The target was an ABM domain-containing protein from Pseudomonadota.

Target sequence: MLLLLAQLQAKTAARGEVKTILERLVASTQDEAGNIFYAVHQQQDQPDNFMVYELYRDQAACDVHLQSEPVTAALQGMEALLENPPVITFCDTLAHTSMKA

Starting antibody Fv, numbered sequentially along its heavy (H:) and light (L:) chains: VH: EVQLVQSGAEVKKPGESLKISCKGSGYNFLLHSMGWVRQMPGKGLEWMGLILQLNNNIEYSPSFQGQVTISADKSITTAYLQWSSLKASDTAMYYCARALTFRNLALASWGQGTLVTVSS VL: DIVMTQTPLSSPVTLGQPASISCRSSQSLVDRHGNNRLSWLQQRPGQPPRLLIYEASNRASGVPDRFSGSGAGTDFTLKISRVEAEDVGVYYCMQTLQFPLTFGGGTKVEIK

In silico complex, binder last:
């Protein structure tokens, strides 16, 4: 499994729009067979800061996501809405729990 | 379909400035690094550098560091290669080439090339 | 810098016969996940380069199966099983393991 962690800092006036764009990405990612989990988080103390936690079966599955039209459109649409370029970090998954009810 | 379309051939004199372009389409421009490759007449390929357009991270070959400027305009999906003062030795074909994926830098798609001729 | 050395410099070949091109790197091209960061490019006369092979052995989209790549570590081979007239050109290996990215010197394939 491969983790992609994305960190985004919205401009304060655009925070709501960034949140909406990221929520749409969750919906479009639901249909990707190679995505295991996709979650958008907002930092509690710094609500302009978002973190996207993305788990993929492998690098090929991640590449499919990154090359997809929804991601392309989202990144272009957010270009003027962010304080800085997104920070992207890749990690190998070493261990995880089973799904809990 | 992925397409890389470069600006037209240039004939320049030593000391002149030049900015050539490479417009990408049909892929996520922000997430595929764009490389620049020089080919001097009758010679092999030389990697000049690349840009990751997402964050404007640029890596230059040491041979070209300080000799050229690599940049991009995200709004028109265009990468640039620029000289402030051309030399006759800059006469060459210049290619742009797109990385295969975000993390695989194999040069998967190539522009048609821009011939730059620098002579008195 | 990783030095890439190609042999032969020129490979005259009879149509329909095989061709074999060697590429050697000054250090291992194996990344931390075991992938060989080596690609092969073809440049036909008067044309831009074209990706043939990536990660030593994977054919790029649209590349005929007469092209194959093999090898690992520091020694790599591109083979053309049956050379056709359209295969005339210069072939380059390229490493993408570390910056600066570097090419081999090229191997000219021509019909004799």
């Amino acid at each position: 499994m491969l983790l992609l962690l994305a960190q985004l800092q919205a401009k304060t006036a655009a925070r709501g729009e960034v949140k909406t764009i990221l929520e749409r990405l969750v919906a479009s990612t639901q249909d990707e067979a190679g995505n295991i989990f996709y979650a958008v988080h907002q930092q509690q103390d710094q609500p302009d800061n978002f973190m996207v936690y993305e788990l993929y079966r492998d690098q090929a599955a991640c590449d499919v996501h990154l090359q997809s039209e929804p991601v392309t459109a989202a990144l272009q649409g957010m270009e003027a809405l962010l304080e800085n370029p997104p920070v992207i970090t890749f990690c190998d998954t070493l261990a995880h729990t089973s799904m809990k009810a | 379909e992925v397409q890389l379309v470069q600006s037209g051939a240039e004939v320049k004199k030593p000391g002149e400035s030049l900015k050539i372009s490479c417009k990408g389409s049909g892929y996520n421009f922000l997430l595929h690094s764009m490389g620049w490759v020089r080919q001097m007449p009758g010679k092999g390929l030389e990697w000049m550098g690349l840009i990751l357009q997402l964050n404007n991270n640029i890596e230059y070959s040491p041979s070209f560091q300080g000799q050229v400027t690599i940049s991009a305009d995200k709004s028109i999906t265009t990468a640039y290669l620029q000289w402030s003062s051309l030399k006759a030795s800059d006469t060459a074909m210049y290619y742009c080439a797109r990385a295969l994926t975000f993390r695989n830098l194999a040069l998967a798609s190539w522009g048609q090339g821009t011939l730059v001729t620098v002579s008195s | 810098d990783i030095v890439m050395t190609q042999t032969p410099l020129s490979s005259p070949v009879t149509l329909g016969q095989p061709a074999s091109i060697s590429c050697r790197s000054s250090q291992s091209l194996v990344d931390r996940h075991g992938n060989n960061r080596l690609s092969w490019l073809q440049q036909r006369p008067g044309q831009p380069p074209r990706l043939l092979i990536y990660e030593a052995s994977n054919r790029a989209s649209g590349v005929p199966d007469r092209f194959s790549g093999s090898g690992a570590g520091t020694d790599f081979t591109l083979k053309i099983s049956r050379v056709e007239a359209e295969d005339v050109g210069v072939y380059y290996c390229m490493q993408t393991l570390q910056f600066p990215l570097t090419f081999g010197g090229g191997t000219k394939v021509e019909i004799k």

Every structure and binding verdict here came from computation rather than experiment.

The first design combined H:L31Q, H:L54F and H:R103Y. Predicted binding was greatly reduced relative to the starting antibody, which remained the template, the best design so far. In that template, H:Leu31 lay against the target's Leu66 and Leu75, H:Leu54 rested on Pro86, and H:Arg103 hydrogen-bonded to Gln59 while leaning on Phe90 (target residues carry no prefix). The variant had no reliable bound structure. A polar glutamine may have suited the leucines poorly, but no single mutation could be blamed.

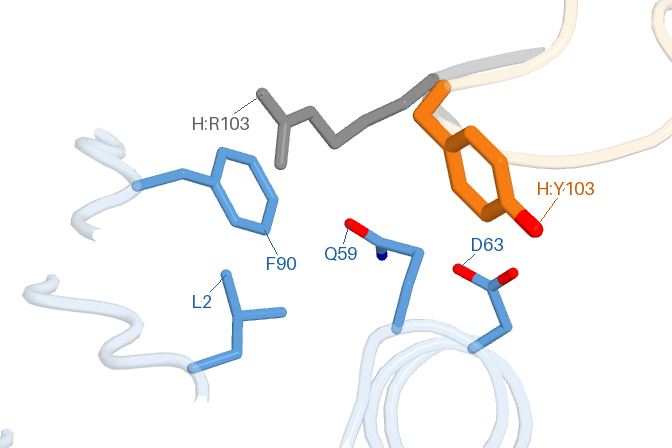
H:R103Y laid onto the template's pose, with the old side chain gray, the new one orange, and target Leu2, Gln59, Asp63 and Phe90 blue. Dashes in these pictures mark polar contacts in a single prediction; the text goes by what most predictions agree on, which may be fewer bonds.

The effect of H:N28G, H:N55F and H:T101R, judged against the template, was a large reduction in predicted binding. H:Asn28 in CDR-H1 had hydrogen-bonded to Thr72 and the backbone of Leu66, H:Asn55 had touched Pro85, and H:Thr101 had sat against Asp63. Glycine has no side chain to make such hydrogen bonds. Arginine might have paired with Asp63, but the complex was too uncertain to tell.

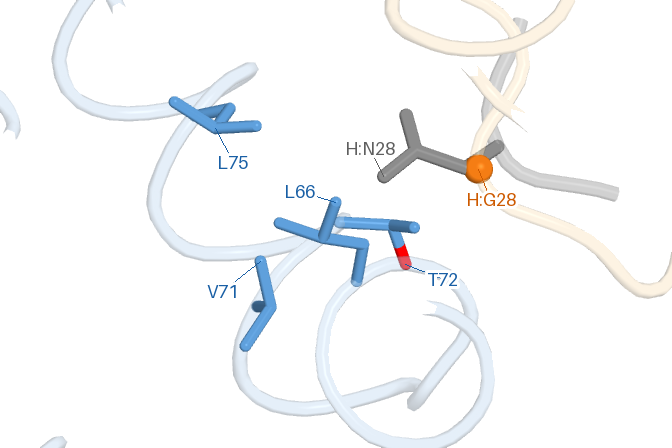
H:N28G beside target Leu66, Val71, Thr72 and Leu75.

For H:R103I alone, the prediction came to a major setback. Arginine at this CDR-H3 position had done double duty, packing against Phe90 and reaching Gln59 with a hydrogen bond. Isoleucine is shorter and has no polar tip, a plausible reason why the antibody could no longer be placed with confidence.

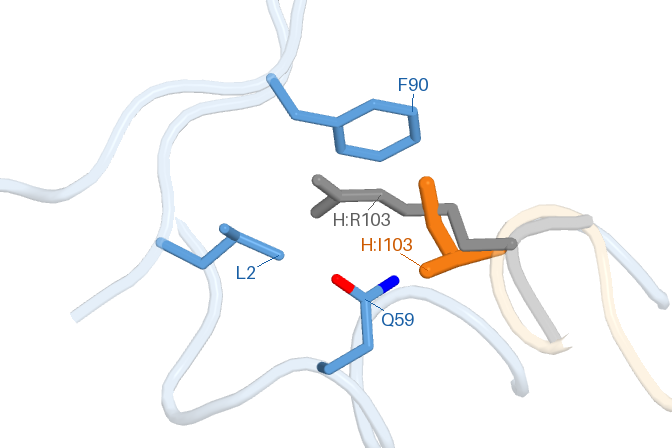
H:R103I with target Leu2, Gln59 and Phe90.

The H:N55F variant was compared with the template, and its modelled binding was judged far worse. H:Asn55 in CDR-H2 had rested on Pro85, in a target loop. Aromatic rings often stack well on proline, but this one may have been too bulky, and no dependable pose was available to check. The mutation was damaging even without its partners from the second design.

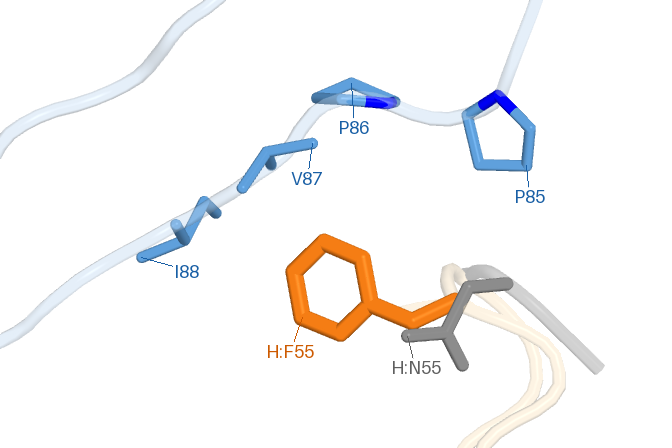
H:N55F next to target Pro85, Pro86, Val87 and Ile88.

Binding after H:L31D was predicted to fall steeply. H:Leu31 had nestled against Leu66 and Leu75, a hydrophobic patch on the target's helices. Burying an aspartate there would strip water from a charge without offering it a partner, which probably explained the lack of a convincing complex.

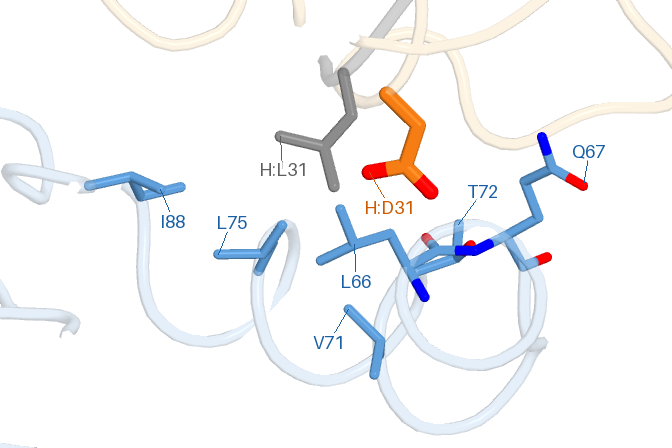
H:L31D laid onto the template's pose, near target Leu66, Val71, Leu75 and Ile88.

The computed effect of H:H32K, H:L54F and H:R103L was a large loss of binding. The original residues had contacted Gln67, Pro86, and Gln59 with Phe90, respectively, and their replacements could not be reliably positioned. Leucine, like isoleucine, could not supply the arginine's hydrogen bond, though the other mutations may also have contributed.

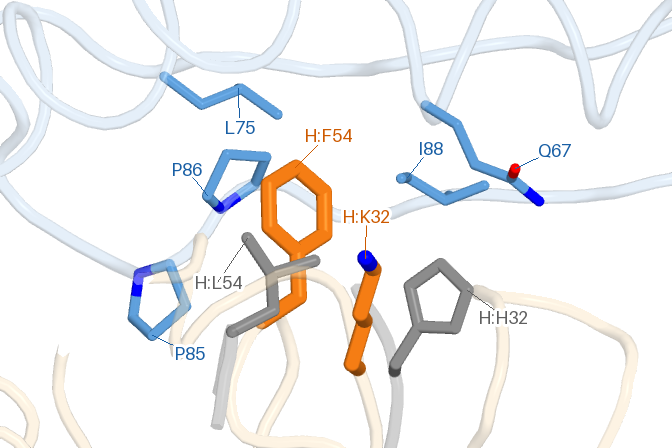
H:L54F and H:H32K with target Gln67, Leu75, Pro85, Pro86 and Ile88.

H:F102I amounted to a severe predicted setback. H:Phe102 in CDR-H3 had spanned Leu66 on a helix and Ile88 and Phe90 on a strand. Isoleucine kept the position hydrophobic, yet no trustworthy pose emerged, suggesting that the ring's breadth and flat shape mattered too.

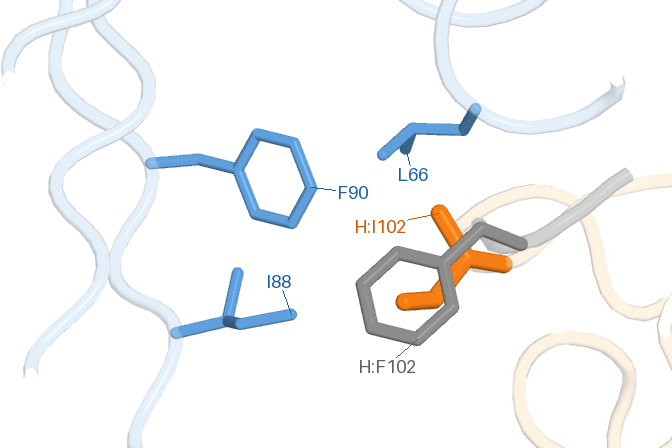
H:F102I among target Leu66, Ile88 and Phe90.

The design carrying H:H32N and H:T101S was predicted to bind better than the template. H:Ser101 stayed against Asp63, as the threonine had, and added a hydrogen bond to it. H:Asn32 only grazed Gln67, where the histidine had packed. Shedding threonine's methyl group may have freed the hydroxyl to face the carboxylate, although neither mutation was tested alone. Both were carried into the new template.

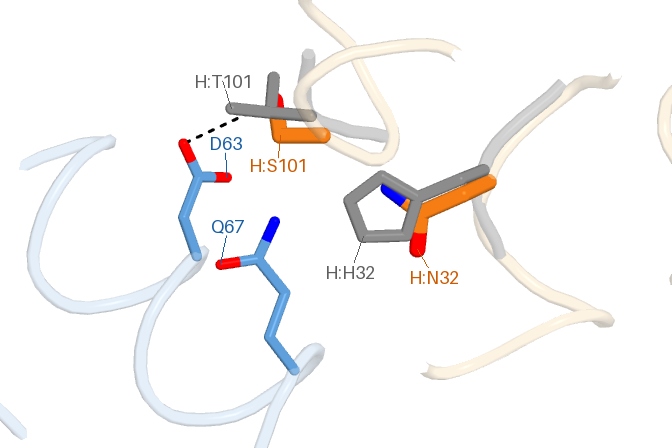
H:T101S and H:H32N beside target Asp63 and Gln67.

After H:Y27I, H:L31V and H:L54N, expected binding was sharply reduced. H:Tyr27 had only brushed Thr72, whereas H:Leu31 had packed against Leu66 and Leu75, and H:Leu54 against Pro86. A shorter valine and a polar asparagine could each have weakened that packing, but the model was too unsure of the pose to show it.

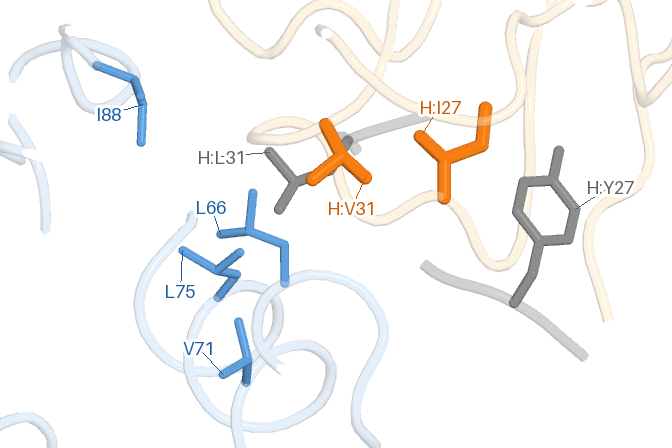
H:L31V and H:Y27I with target Leu66, Val71, Leu75 and Ile88.

The effect of H:L30R, H:N32L and H:N56S on predicted binding was an improvement. H:Arg30 kept the leucine's contact with Leu75, extended along Gln76 and formed a salt bridge with Glu79. Arginine seemed well suited here, with a hydrocarbon stem for the leucine and a positive tip for the acid. H:Leu32 restored packing against Gln67, while position 56 made no lasting target contact before or after. A backbone hydrogen bond between H:Leu100 and Gln67 was lost. The credit could not be divided, and all three mutations entered the template.

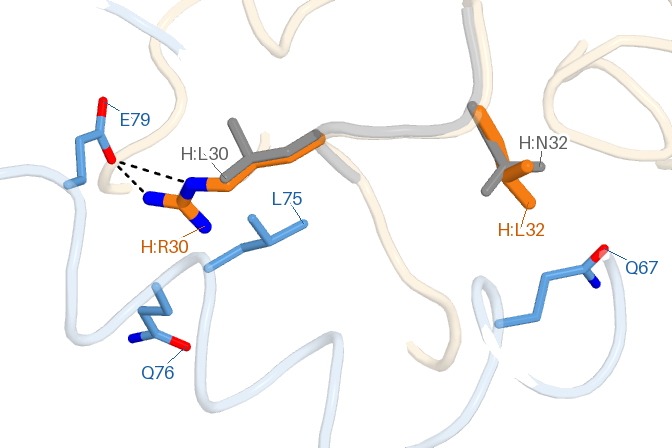
H:L30R and H:N32L alongside target Gln67, Leu75, Gln76 and Glu79.

For H:N28I, H:L54Y and H:S101P, the computed verdict was a major setback, with no credible bound pose. Isoleucine could not reproduce the side-chain hydrogen bonds from H:Asn28 to Leu66 and Thr72, and proline lacked the hydroxyl that H:Ser101 had offered Asp63. Tyrosine also added bulk where H:Leu54 had met Pro86. Any of these might have hurt.

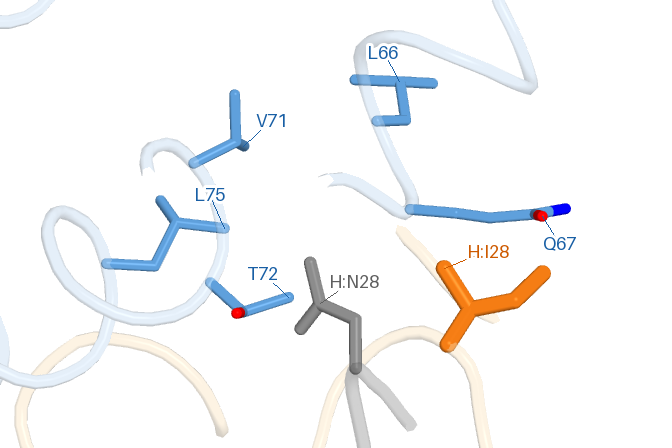
H:N28I near target Leu66, Gln67, Val71, Thr72 and Leu75.

The variant with H:L100Y and H:R103Y was weighed against the template, and its predicted binding was far worse. H:Leu100 had made only glancing contact with Gln67, while H:Arg103 had engaged Gln59 and Phe90. The new contacts could not be established. Losing the arginine was the likelier cause, given the earlier isoleucine result, but a large ring at position 100 could not be ruled out.

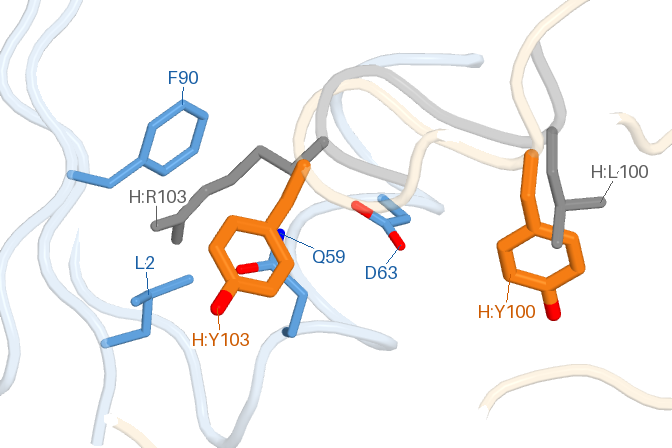
H:R103Y and H:L100Y with target Leu2, Gln59, Asp63 and Phe90.

Modelled binding after H:R30T, H:L54F and L:H33Y was greatly reduced. H:Thr30 made no consistent contact, giving up the packing on Leu75 and Gln76 and the salt bridge to Glu79. H:Phe54 still lay on Pro86, and L:Tyr33 skimmed Asp92 much as the histidine had. The contacts therefore pointed to position 30, where threonine was presumably too short, although this design did not isolate it.

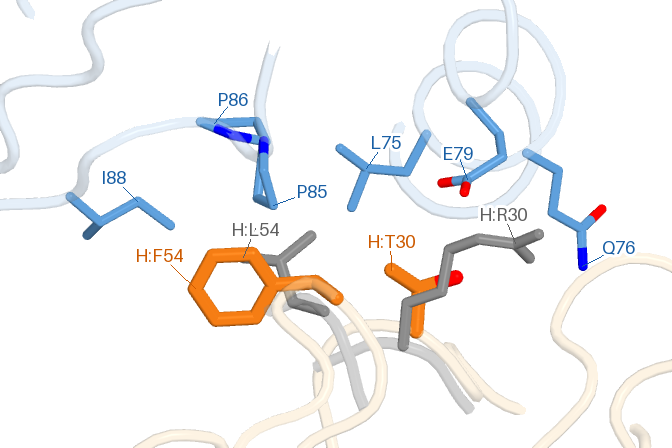
H:L54F and H:R30T with target Leu75, Gln76, Glu79, Pro85 and Pro86.

The effect of H:Q53P, judged against the template, was a gain in predicted binding. Neither residue at this CDR-H2 position held a steady contact with the target. Elsewhere, H:Asn28 gained packing and a backbone hydrogen bond with Gln67, while H:Ser101 lost its hydrogen bond to Asp63. Proline restricts the backbone and may have favored a useful loop shape, but the contacts did not clearly explain the gain. This design became the template.

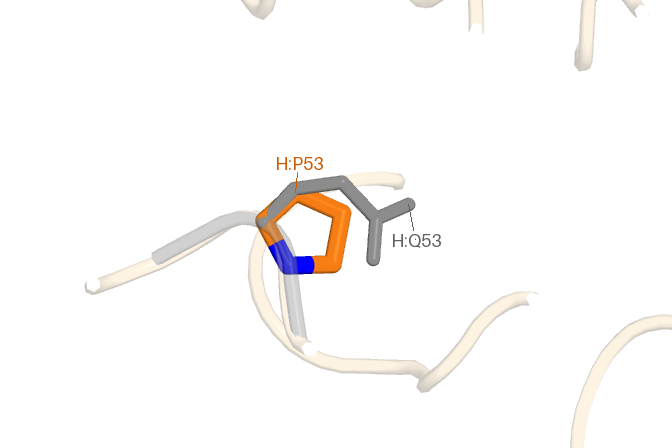
H:Q53P, with no target residue near enough to be drawn.

H:R30W with H:R103I added up to a large predicted setback. H:Trp30 lay against Leu75 and Glu79 but lost the salt bridge and the Gln76 contact. H:Ile103 touched Gln59 and Phe90 without a hydrogen bond. Further off, H:Asn28 and H:Leu32 let go of Gln67, while H:Leu54 reached Ile88, and H:Ser101 and L:His33 hydrogen-bonded to Asp63 and Asp92, respectively. Those additions apparently could not make up for the losses, which included the polar interactions of both arginines.

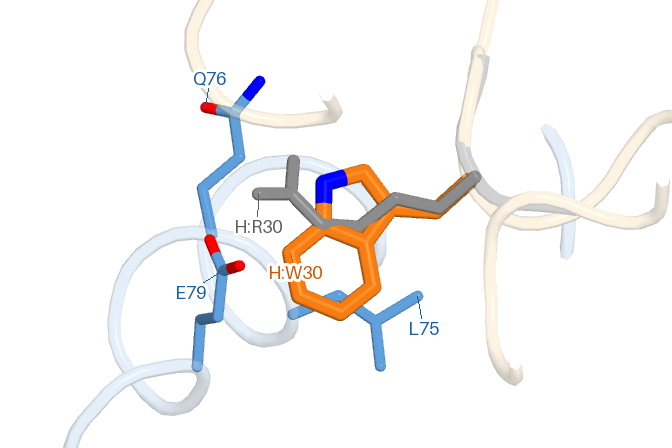
H:R30W beside target Leu75, Gln76 and Glu79.

The L:H33K variant was judged about equivalent to the template in predicted binding. In CDR-L1, lysine formed a salt bridge with Asp92, which the histidine had scarcely touched. The cost of desolvating and ordering a flexible lysine may have cancelled the attraction. The mutation was not kept.

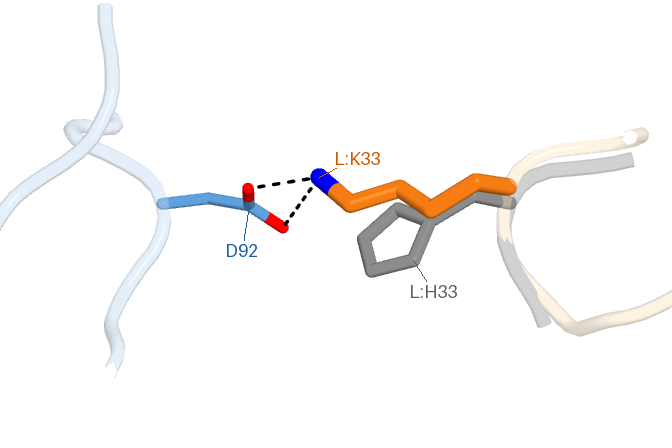
L:H33K next to target Asp92.

Binding after H:N28S, H:N55E and H:F102V was predicted to drop heavily, and the complex could not be modelled reliably. Serine may have been too short to match the bonds of H:Asn28 around Leu66, Gln67 and Thr72. Glutamate put a charge where H:Asn55 had met Pro85, and valine removed the ring that had covered Leu66, Ile88 and Phe90. Their separate costs remained unknown.

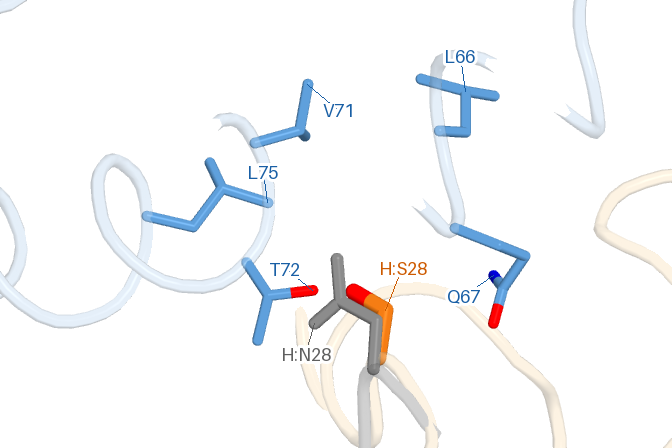
H:N28S with target Leu66, Gln67, Val71, Thr72 and Leu75.

The expected effect of H:N28L and H:R30F was a large reduction in binding. The template had hydrogen bonds at position 28 and a salt bridge to Glu79 at position 30, whereas the variant had no well-defined pose. Hydrophobic side chains seemed a poor exchange for polar ones along this helical surface.

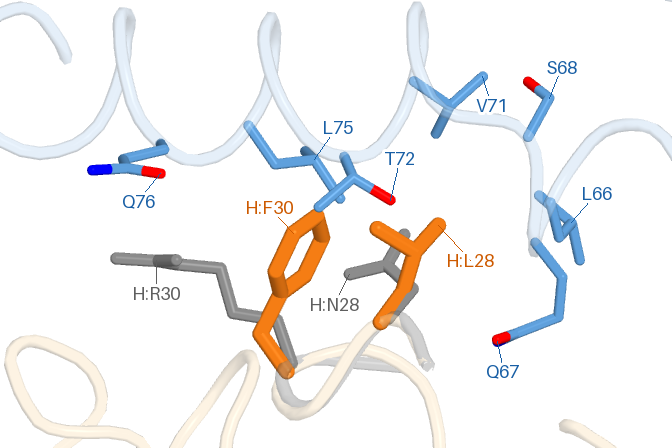
H:N28L and H:R30F laid onto the template's pose, near target Leu66, Gln67, Thr72, Leu75 and Gln76.

The best design overall was the template produced by H:Q53P. It differed from the start by H:L30R, H:H32L, H:Q53P, H:N56S and H:T101S, had a confidently modelled interface, and was predicted to bind far better.

Final sequence: VH: EVQLVQSGAEVKKPGESLKISCKGSGYNFRLLSMGWVRQMPGKGLEWMGLILPLNSNIEYSPSFQGQVTISADKSITTAYLQWSSLKASDTAMYYCARALSFRNLALASWGQGTLVTVSS VL: DIVMTQTPLSSPVTLGQPASISCRSSQSLVDRHGNNRLSWLQQRPGQPPRLLIYEASNRASGVPDRFSGSGAGTDFTLKISRVEAEDVGVYYCMQTLQFPLTFGGGTKVEIK

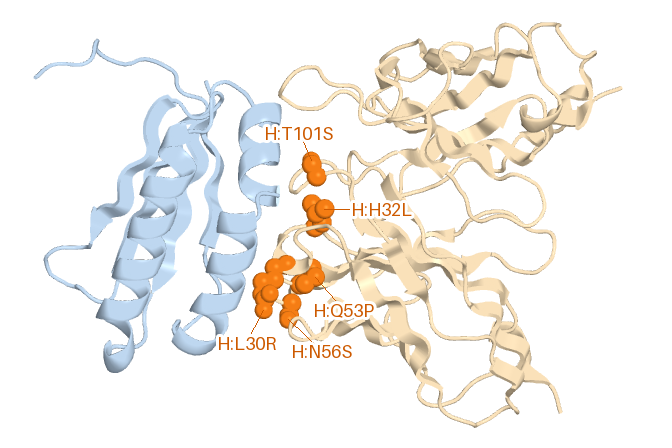
The whole final complex, with the target pale blue, the antibody pale orange, and side chains that differ from the start as orange spheres.

Against this target, the predictions favored a hydrophobic center with well-placed polar groups around it. The center called for leucine at H:31, against Leu66 and Leu75, and phenylalanine at H:102, across Leu66, Ile88 and Phe90. Around it, they preferred asparagine at H:28 for hydrogen bonds to the helical surface, arginine at H:30 to reach past Leu75 to Glu79, and arginine at H:103 for Gln59 and Phe90. Supporting contacts came from H:Leu32 on Gln67, H:Leu54 and H:Asn55 on the loop prolines, and salt bridges from framework H:Lys74 to Glu79 and from L:Arg32 to Asp92. Proline was favored at H:53 despite making no steady contact, and serine at H:101 arrived as part of a favorable pair.

The clearest things to avoid were a negative charge at H:31, a bulky ring at H:55, and a smaller aliphatic side chain at H:102 or H:103. Every design that replaced H:Asn28, H:Arg30 or H:Leu54 also had much weaker predicted binding, though always alongside other mutations. An extra salt bridge from L:33 to Asp92 brought no predicted benefit.